# Fitting a nanobody to a Leptospira receiver domain

How does a binder grip a surface where greasy side chains sit among charged ones? Burying a nonpolar patch pays only if the shapes match and no charge is stranded away from water. That is the problem posed by this face of a response regulator receiver domain protein from Leptospira, where helices and strands display leucine, isoleucine and phenylalanine beside glutamates.

Target sequence: MEKLKSDVSIHLGIFDFNMPGLSGINLIRETKKIIKNPKFKLLVLSVEDKPEIISNALFNGADAWMIKPFNNEQLIKQVTELFGSDASL

Starting nanobody (VHH): QVQLVQSGGGLVQAGGSLRLSCAASVRGASVVLLGWYRQAPGKQRELVADISDKLIAHYADSGKGRFTISRDNAKNTVYLQMNRLKPEDTAVYYCHALVVRGIYELAWGQGTQVTVSS

A model of the two together, with the target as the first chain:
């Protein structure tokens, strides 16, 4: 089956969860308030691996979480799999 | 690919008990955390309890001392025993899973109604 022939307006934000100045949860919430595109996906990168912290971030609006370290090939692979269908099914 | 199938729930008198179940079906991923959120009419969805694959559990204050979460890792199934139920426990209860296959993502069950009559 061919992939859906939708437009390529899917957007990606990539944040480092431990950024200074704001808590990661507040940054996630504020980003989702500002960016109204329903196809926008937010990927968080972090050394943090505690399941309850990751789960809370995803509940508060992050779409995916990837644990550091990783190389560029790993990042590209995971981003591609996150958007595996243009239909955002 | 993750599917969460919930069972249990229903109508119960105040002071009664219910047991919720949620079975996770996954291919090529690990289920790191399983648990329950609930949403009462007009309220935001809130955590009830969760439990990791290392069997470490966390409970929200609202059900602490009355609710017990447990997990069967061989079946990827989580259970929530709810005792001494109160009318304010009335809500739709959603199973959730934290899964990983390179990245971490949440999955949700279909929801089950729990109604506690006074």
């Amino acid at each position: 089956m061919e992939k859906l022939k939708s437009d390529v307006s899917i957007h990606l934000g990539i944040f480092d969860f431990n950024m200074p100045g704001l808590s990661g949860i507040n940054l996630i919430r504020e980003t989702k308030k500002i960016i109204k595109n329903p196809k926008f996906k937010l990927l968080v990168l972090s050394v943090e691996d505690k399941p309850e912290i990751i789960s809370n971030a995803l509940f508060n609006g992050a779409d995916a979480w990837m644990i550091k370290p990783f190389n560029n090939e790993q990042l590209i692979k995971q981003v591609t799999e996150l958007f595996g269908s243009d239909a955002s099914l | 690919q993750v599917q969460l199938v919930q069972s249990g729930g229903g109508l119960v008198q105040a002071g009664g008990s219910l047991r919720l179940s949620c079975a996770a079906s996954v291919r090529g991923a690990s289920v790191v955390l399983l648990g329950w959120y609930r949403q009462a009419p007009g309220k935001q969805r809130e955590l009830v309890a969760d439990i990791s694959d290392k069997l470490i559990a966390h409970y929200a204050d609202s059900g602490k001392g009355r609710f017990t979460i447990s997990r069967d890792n061989a079946k990827n199934t989580v259970y929530l025993q709810m005792n001494r139920l109160k009318p304010e426990d009335t809500a739709v209860y959603y199973c959730h899973a934290l899964v990983v296959r390179g990245i971490y993502e949440l999955a949700w069950g279909q929801g089950t109604q729990v109604t506690v009559s006074s």

All structures and binding effects here are computed, and none has been measured. Residues are numbered sequentially along each chain, not by an antibody scheme. Each step makes one substitution in the parent sequence, meaning the best design so far.

At the start, the nanobody's CDR3 loop covers the target's helices and strands. CDR1 meets target Pro51, while framework residues Tyr37, Arg45 and Trp108 gather around target Phe59.

## Step 1: L106I

In predicted binding, the L106I variant underperforms the parent sequence. Leu106 in CDR3 rests against target Ser55, Leu58 and Phe59, but isoleucine keeps only Leu58, and the binder's Ile103 loses target Leu82. Branching closer to the backbone probably gives the wrong shape for this helix.

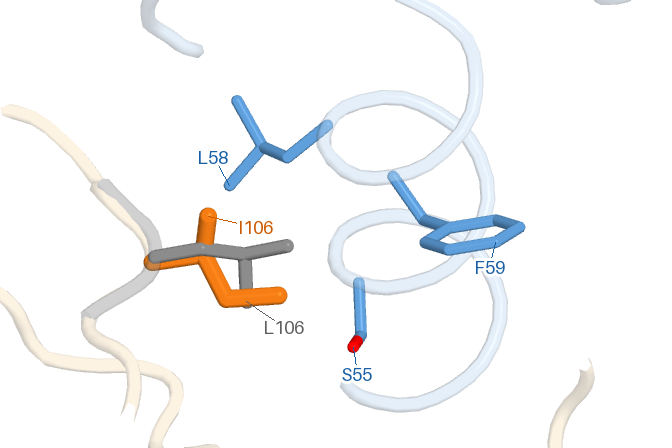
L106I beside Ser55, Leu58 and Phe59, with the old side chain gray, the new one orange and target residues blue. These views use one predicted model apiece and draw its polar contacts as dashes; some don't hold up in repeat predictions, and the text doesn't count them.

## Step 2: L98E

If L98E were made, binding would be expected to suffer severely. Leu98 in CDR3 lies on target Pro51 and Ile54. The glutamate variant has no reliable modelled pose, so its contacts are unknown, but burying a charge against these nonpolar residues is likely costly.

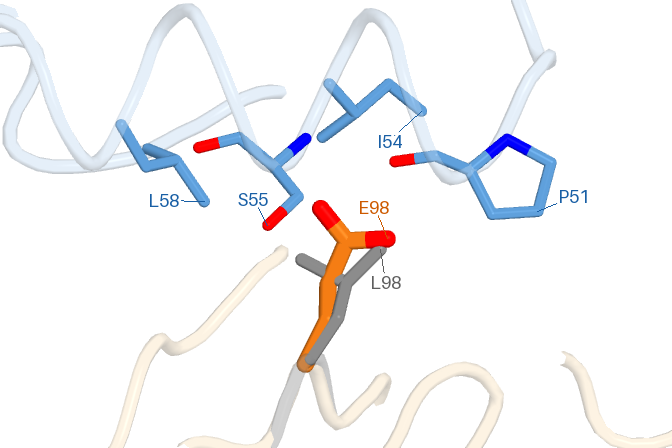
L98E laid onto the earlier design's pose, near target Pro51, Ile54, Ser55 and Leu58.

## Step 3: L33V

The L33V variant is predicted to bind about equally well. Leu33 in CDR1 sits against target Pro51, which the shorter valine only grazes, and the binder's His58 leaves target Glu52. Neither loss seems to matter much, and the parent sequence stays.

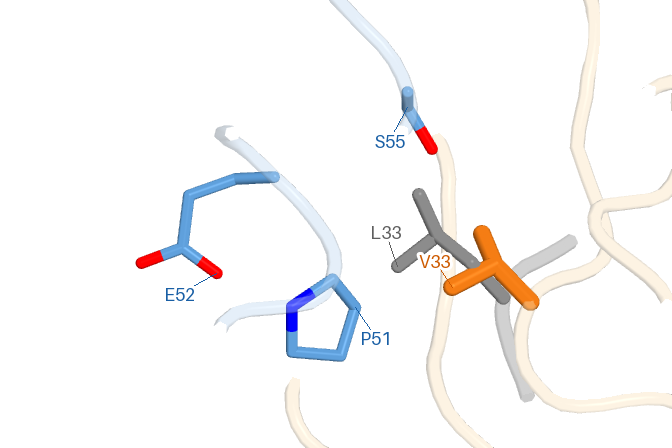
L33V near target Pro51, Glu52 and Ser55.

## Step 4: L33Y

Predicted binding for L33Y falls short of the parent sequence's. Tyrosine still meets target Pro51, but the binder's Leu98 loses Ile54 and its His58 loses Glu52. The bulky ring may disturb the packing around it.

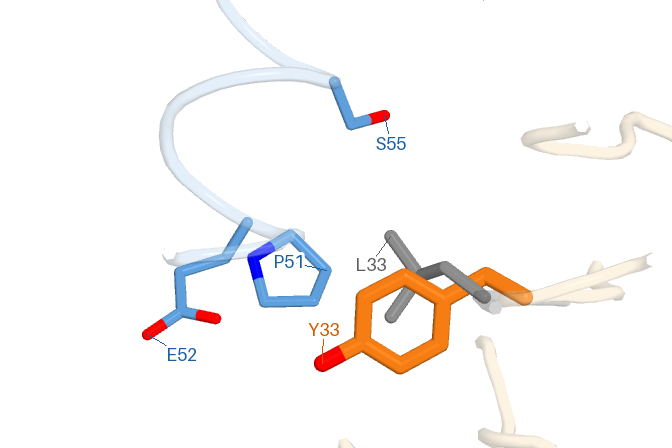
L33Y near target Pro51, Glu52 and Ser55.

## Step 5: E105R

Making E105R improves modelled binding, and it is carried forward. Glu105 in CDR3 only brushes target Leu58, Asp63, Ala64 and Leu82. Arginine lies against Leu82 and hydrogen-bonds to the backbone of target Glu81. Its long chain and positive tip plausibly suit this greasy, acidic neighborhood better than another acid does.

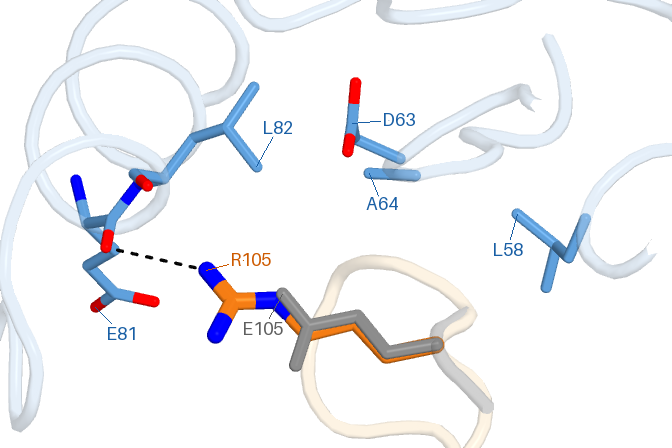
E105R among target Leu58, Asp63, Ala64, Glu81 and Leu82.

## Step 6: L33I

With L33I, the nanobody is expected to bind much as before. Isoleucine preserves the contact with target Pro51, although the binder's Leu106 loses Ser55. Position 33 seems content with any of the branched aliphatic side chains, and leucine remains.

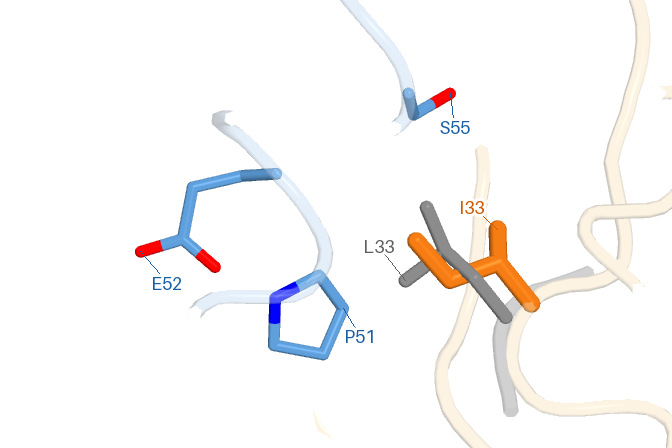
L33I near target Pro51, Glu52 and Ser55.

## Step 7: G102L

The G102L variant trails the parent sequence in predicted binding. Gly102 in CDR3 barely reaches target Met66 and Gln78. Leucine contacts Lys77, Gln78 and Glu81 and makes a backbone hydrogen bond to Gln78, while the binder's Arg101 gains a salt bridge with Glu81.

However, the binder's Ile103 comes off target Met66. That nonpolar contact, or a backbone shape that glycine permits, may be worth more than the additions.

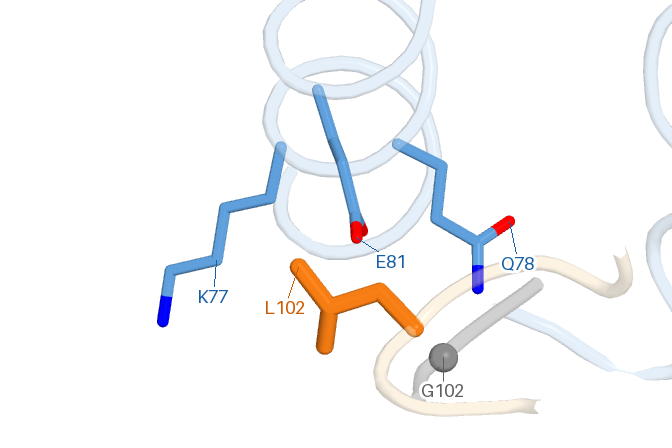
G102L beside target Lys77, Gln78 and Glu81.

## Step 8: V32Y

Introducing V32Y is expected to weaken binding sharply. In CDR1, both valine and tyrosine touch target Pro51. The binder's Leu106 loses Ser55, but that also happens harmlessly with L33I, so the contacts do not explain the drop. The ring may simply be too large.

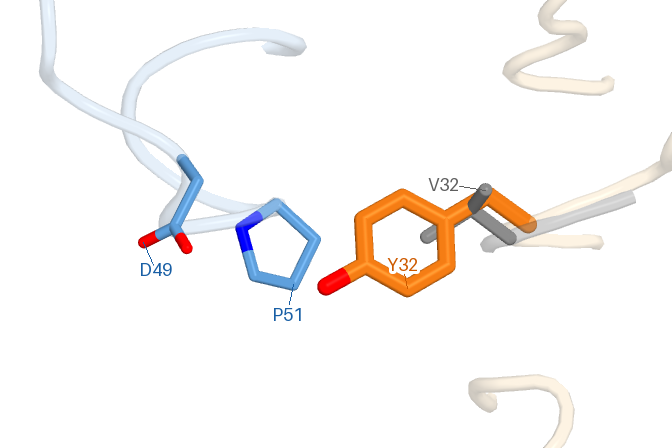
V32Y near target Asp49 and Pro51.

## Step 9: I103L

The I103L variant is predicted to bind better, and becomes the parent sequence. By this point, Ile103 in CDR3 contacts target Ala64, Met66 and Gln78. Leucine keeps these, reaches Leu82 and adds a backbone hydrogen bond to Gln78. Its shape apparently fits better between strand and helix, enough to offset the binder's Arg105 approaching the like-charged target Lys41.

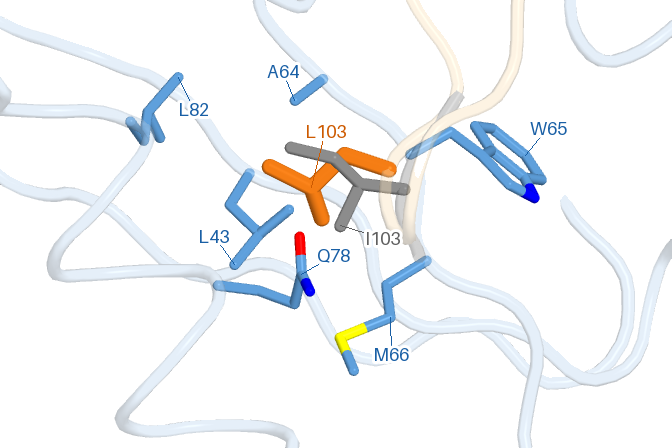
I103L among target Leu43, Ala64, Trp65, Met66, Gln78 and Leu82.

## Step 10: A57P

Computed binding for A57P parallels that of the parent sequence, which is retained. Neither alanine nor proline at this CDR2 position holds a lasting contact with the target. Next door, His58 lets go of target Glu52 at no evident cost.

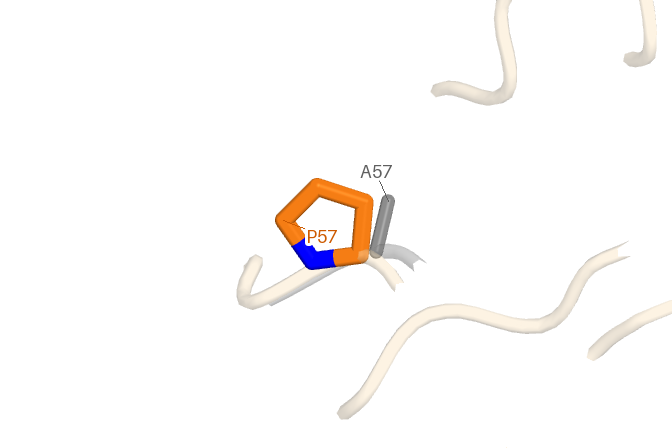
A57P, with no target residue close enough to be drawn.

## Step 11: A29F

If A29F were made, binding would be expected to strengthen, so it joins the parent sequence. Ala29 in CDR1 has no stable target contact, whereas phenylalanine reaches Leu89, the last residue of the target chain shown. The binder's Arg105 also moves clear of target Lys41, and its Leu106 loses Ser55. The new nonpolar contact and the eased repulsion may both help.

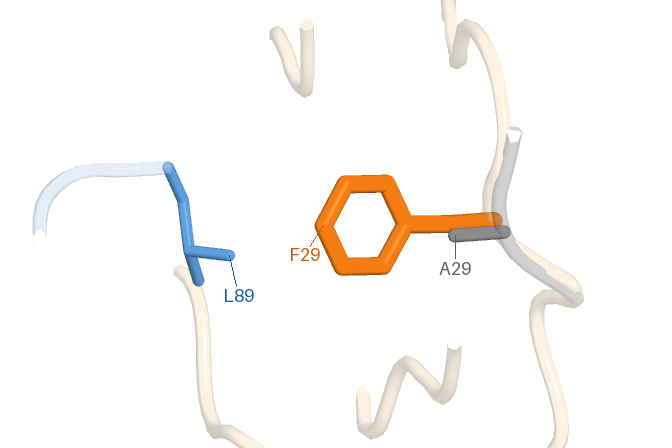
A29F beside target Leu89.

## Step 12: S52I

The S52I variant is predicted to bind no better and no worse. Ser52 in CDR2 skims target Pro51, and isoleucine settles against it. Extra packing at this edge appears to add little, so serine stays.

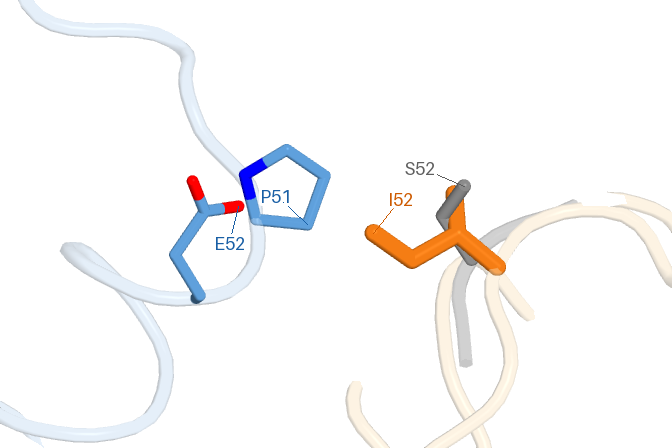
S52I near target Pro51 and Glu52.

## Step 13: D50S

D50S matches the parent sequence in predicted binding and is not kept. Asp50 in CDR2 just touches target Glu52. Serine makes no persistent contact, while the binder's Leu106 regains Ser55. Separating two acids might seem useful, but their repulsion is probably weak here.

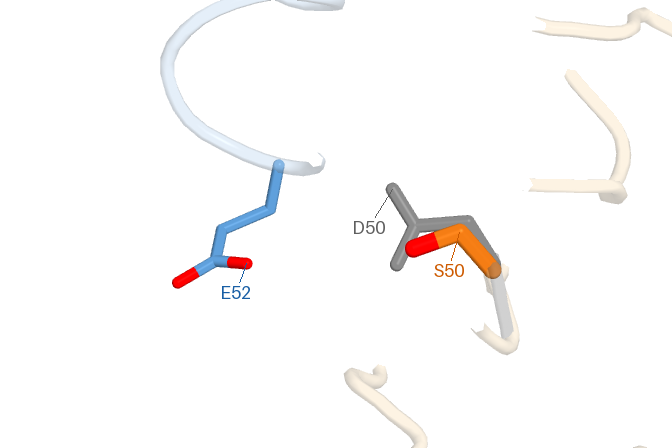
D50S near target Glu52.

## Step 14: S52N

Making S52N leaves computed binding essentially untouched. Asparagine gives up serine's faint contact with target Pro51. Taken with isoleucine, this suggests that the binder's position 52 contributes little, whether polar or nonpolar.

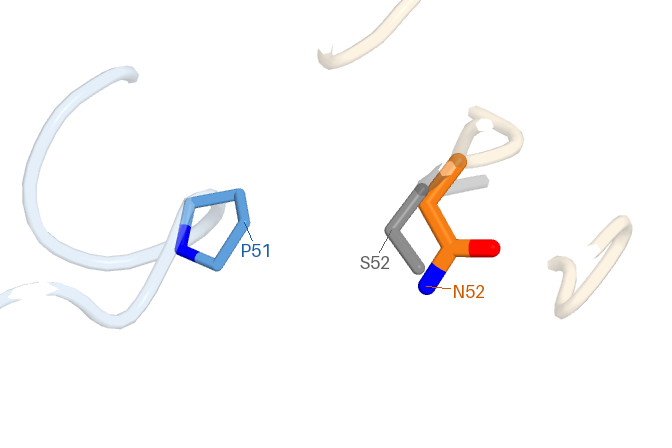
S52N near target Pro51.

## Step 15: H58F

The H58F variant is expected to bind about as well as the parent sequence. His58 in CDR2 leans on target Glu52, while phenylalanine finds no regular partner. That fits the earlier signs that this contact is dispensable.

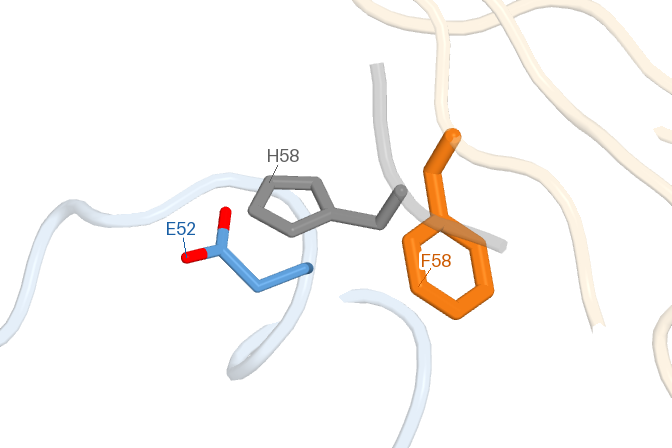
H58F near target Glu52.

## Step 16: H58T

Modelled binding for H58T is level with the parent sequence's. The small, polar threonine also loses target Glu52. Two very different replacements behave alike, and histidine stays.

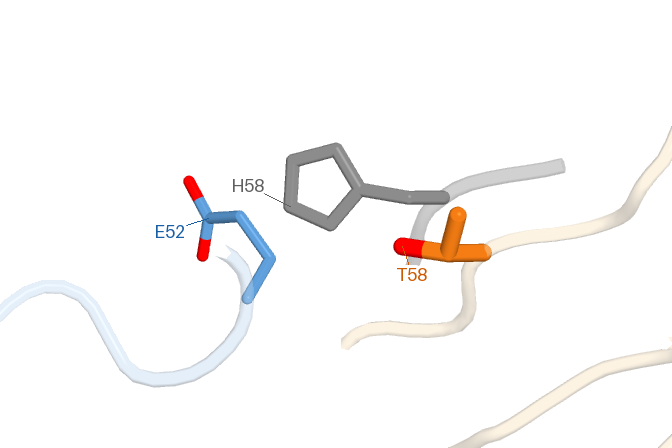
H58T near target Glu52.

## Step 17: L98F

If L98F were made, binding would be expected to drop steeply. Phenylalanine retains leucine's contacts with target Pro51 and Ile54 and adds Ser55 and Leu58. Yet the binder's Val2 and Phe29 both lose target Leu89, Val32 loses Pro51, and Arg105 again nears target Lys41. The ring seems to gain its own contacts by prying other parts of the interface apart.

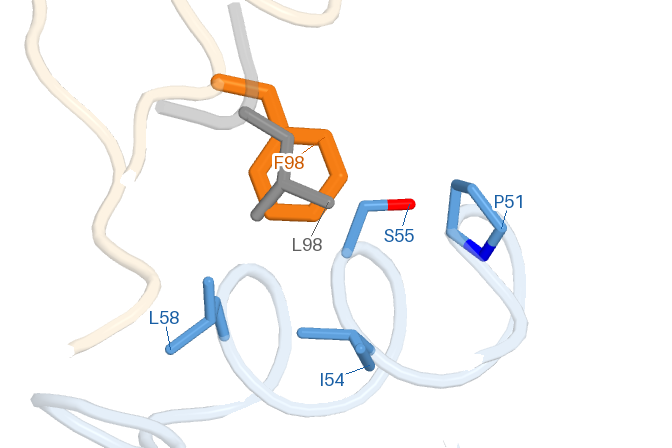
L98F against target Pro51, Ile54, Ser55 and Leu58.

## Step 18: Y104F

The Y104F variant is predicted to bind about equally, so tyrosine remains. Either ring at this CDR3 position lies against target Ile54, Trp65 and Ile67, and the backbone-to-backbone hydrogen bond with Trp65 persists. The hydroxyl appears unnecessary.

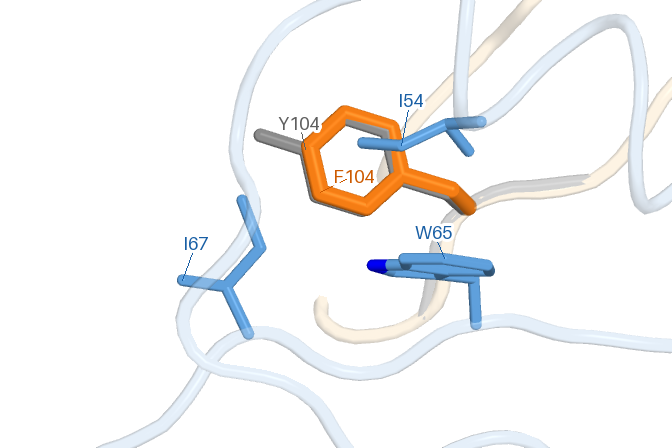
Y104F against target Ile54, Trp65 and Ile67.

## The resulting design

The best design carries E105R, I103L and A29F. It is predicted to bind far better than the starting nanobody, and its interface is modelled with confidence.

Final sequence: QVQLVQSGGGLVQAGGSLRLSCAASVRGFSVVLLGWYRQAPGKQRELVADISDKLIAHYADSGKGRFTISRDNAKNTVYLQMNRLKPEDTAVYYCHALVVRGLYRLAWGQGTQVTVSS

In this model, Arg105 has changed partners, lying against target Ala64 and Leu89 and hydrogen-bonding to the backbone of Ala87. The binder's Arg101 forms a salt bridge with target Glu81, and Val2, Phe29 and Val99 also meet Leu89.

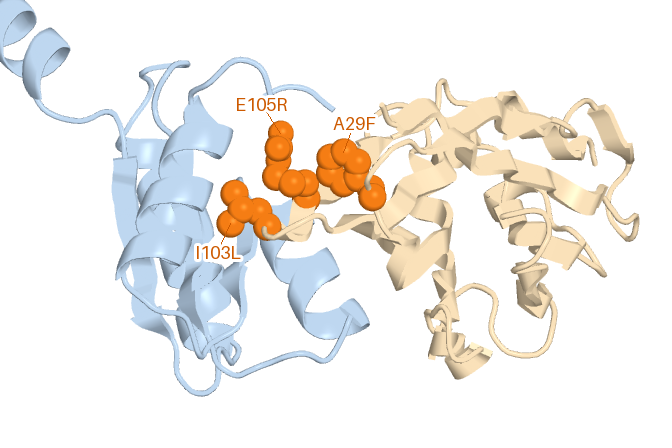
The final complex, with the target pale blue, the binder pale orange and side chains that differ from the start as orange spheres.

## What this target wants

The predictions favor a closely fitted, largely nonpolar CDR3. That means leucine at 98 for target Pro51 and Ile54, leucine at 103 for Ala64, Met66, Gln78 and Leu82, and leucine at 106 for Leu58 and Phe59. Position 104 accepts tyrosine or phenylalanine, with its backbone paired to target Trp65. Arginine is preferred over glutamate at 105, and glycine over leucine at 102.

In CDR1, they favor phenylalanine at 29 for target Leu89 and modest aliphatic side chains at 32 and 33 for Pro51. The framework contacts around target Phe59 persist but are untested, while CDR2 tolerates every substitution tried.

The changes to avoid, by these predictions, are glutamate or phenylalanine at 98, tyrosine at 32 or 33, and isoleucine at 106. On this surface, a larger side chain seems to help where it reaches an unused nonpolar partner, and to hurt where it displaces packing already in place.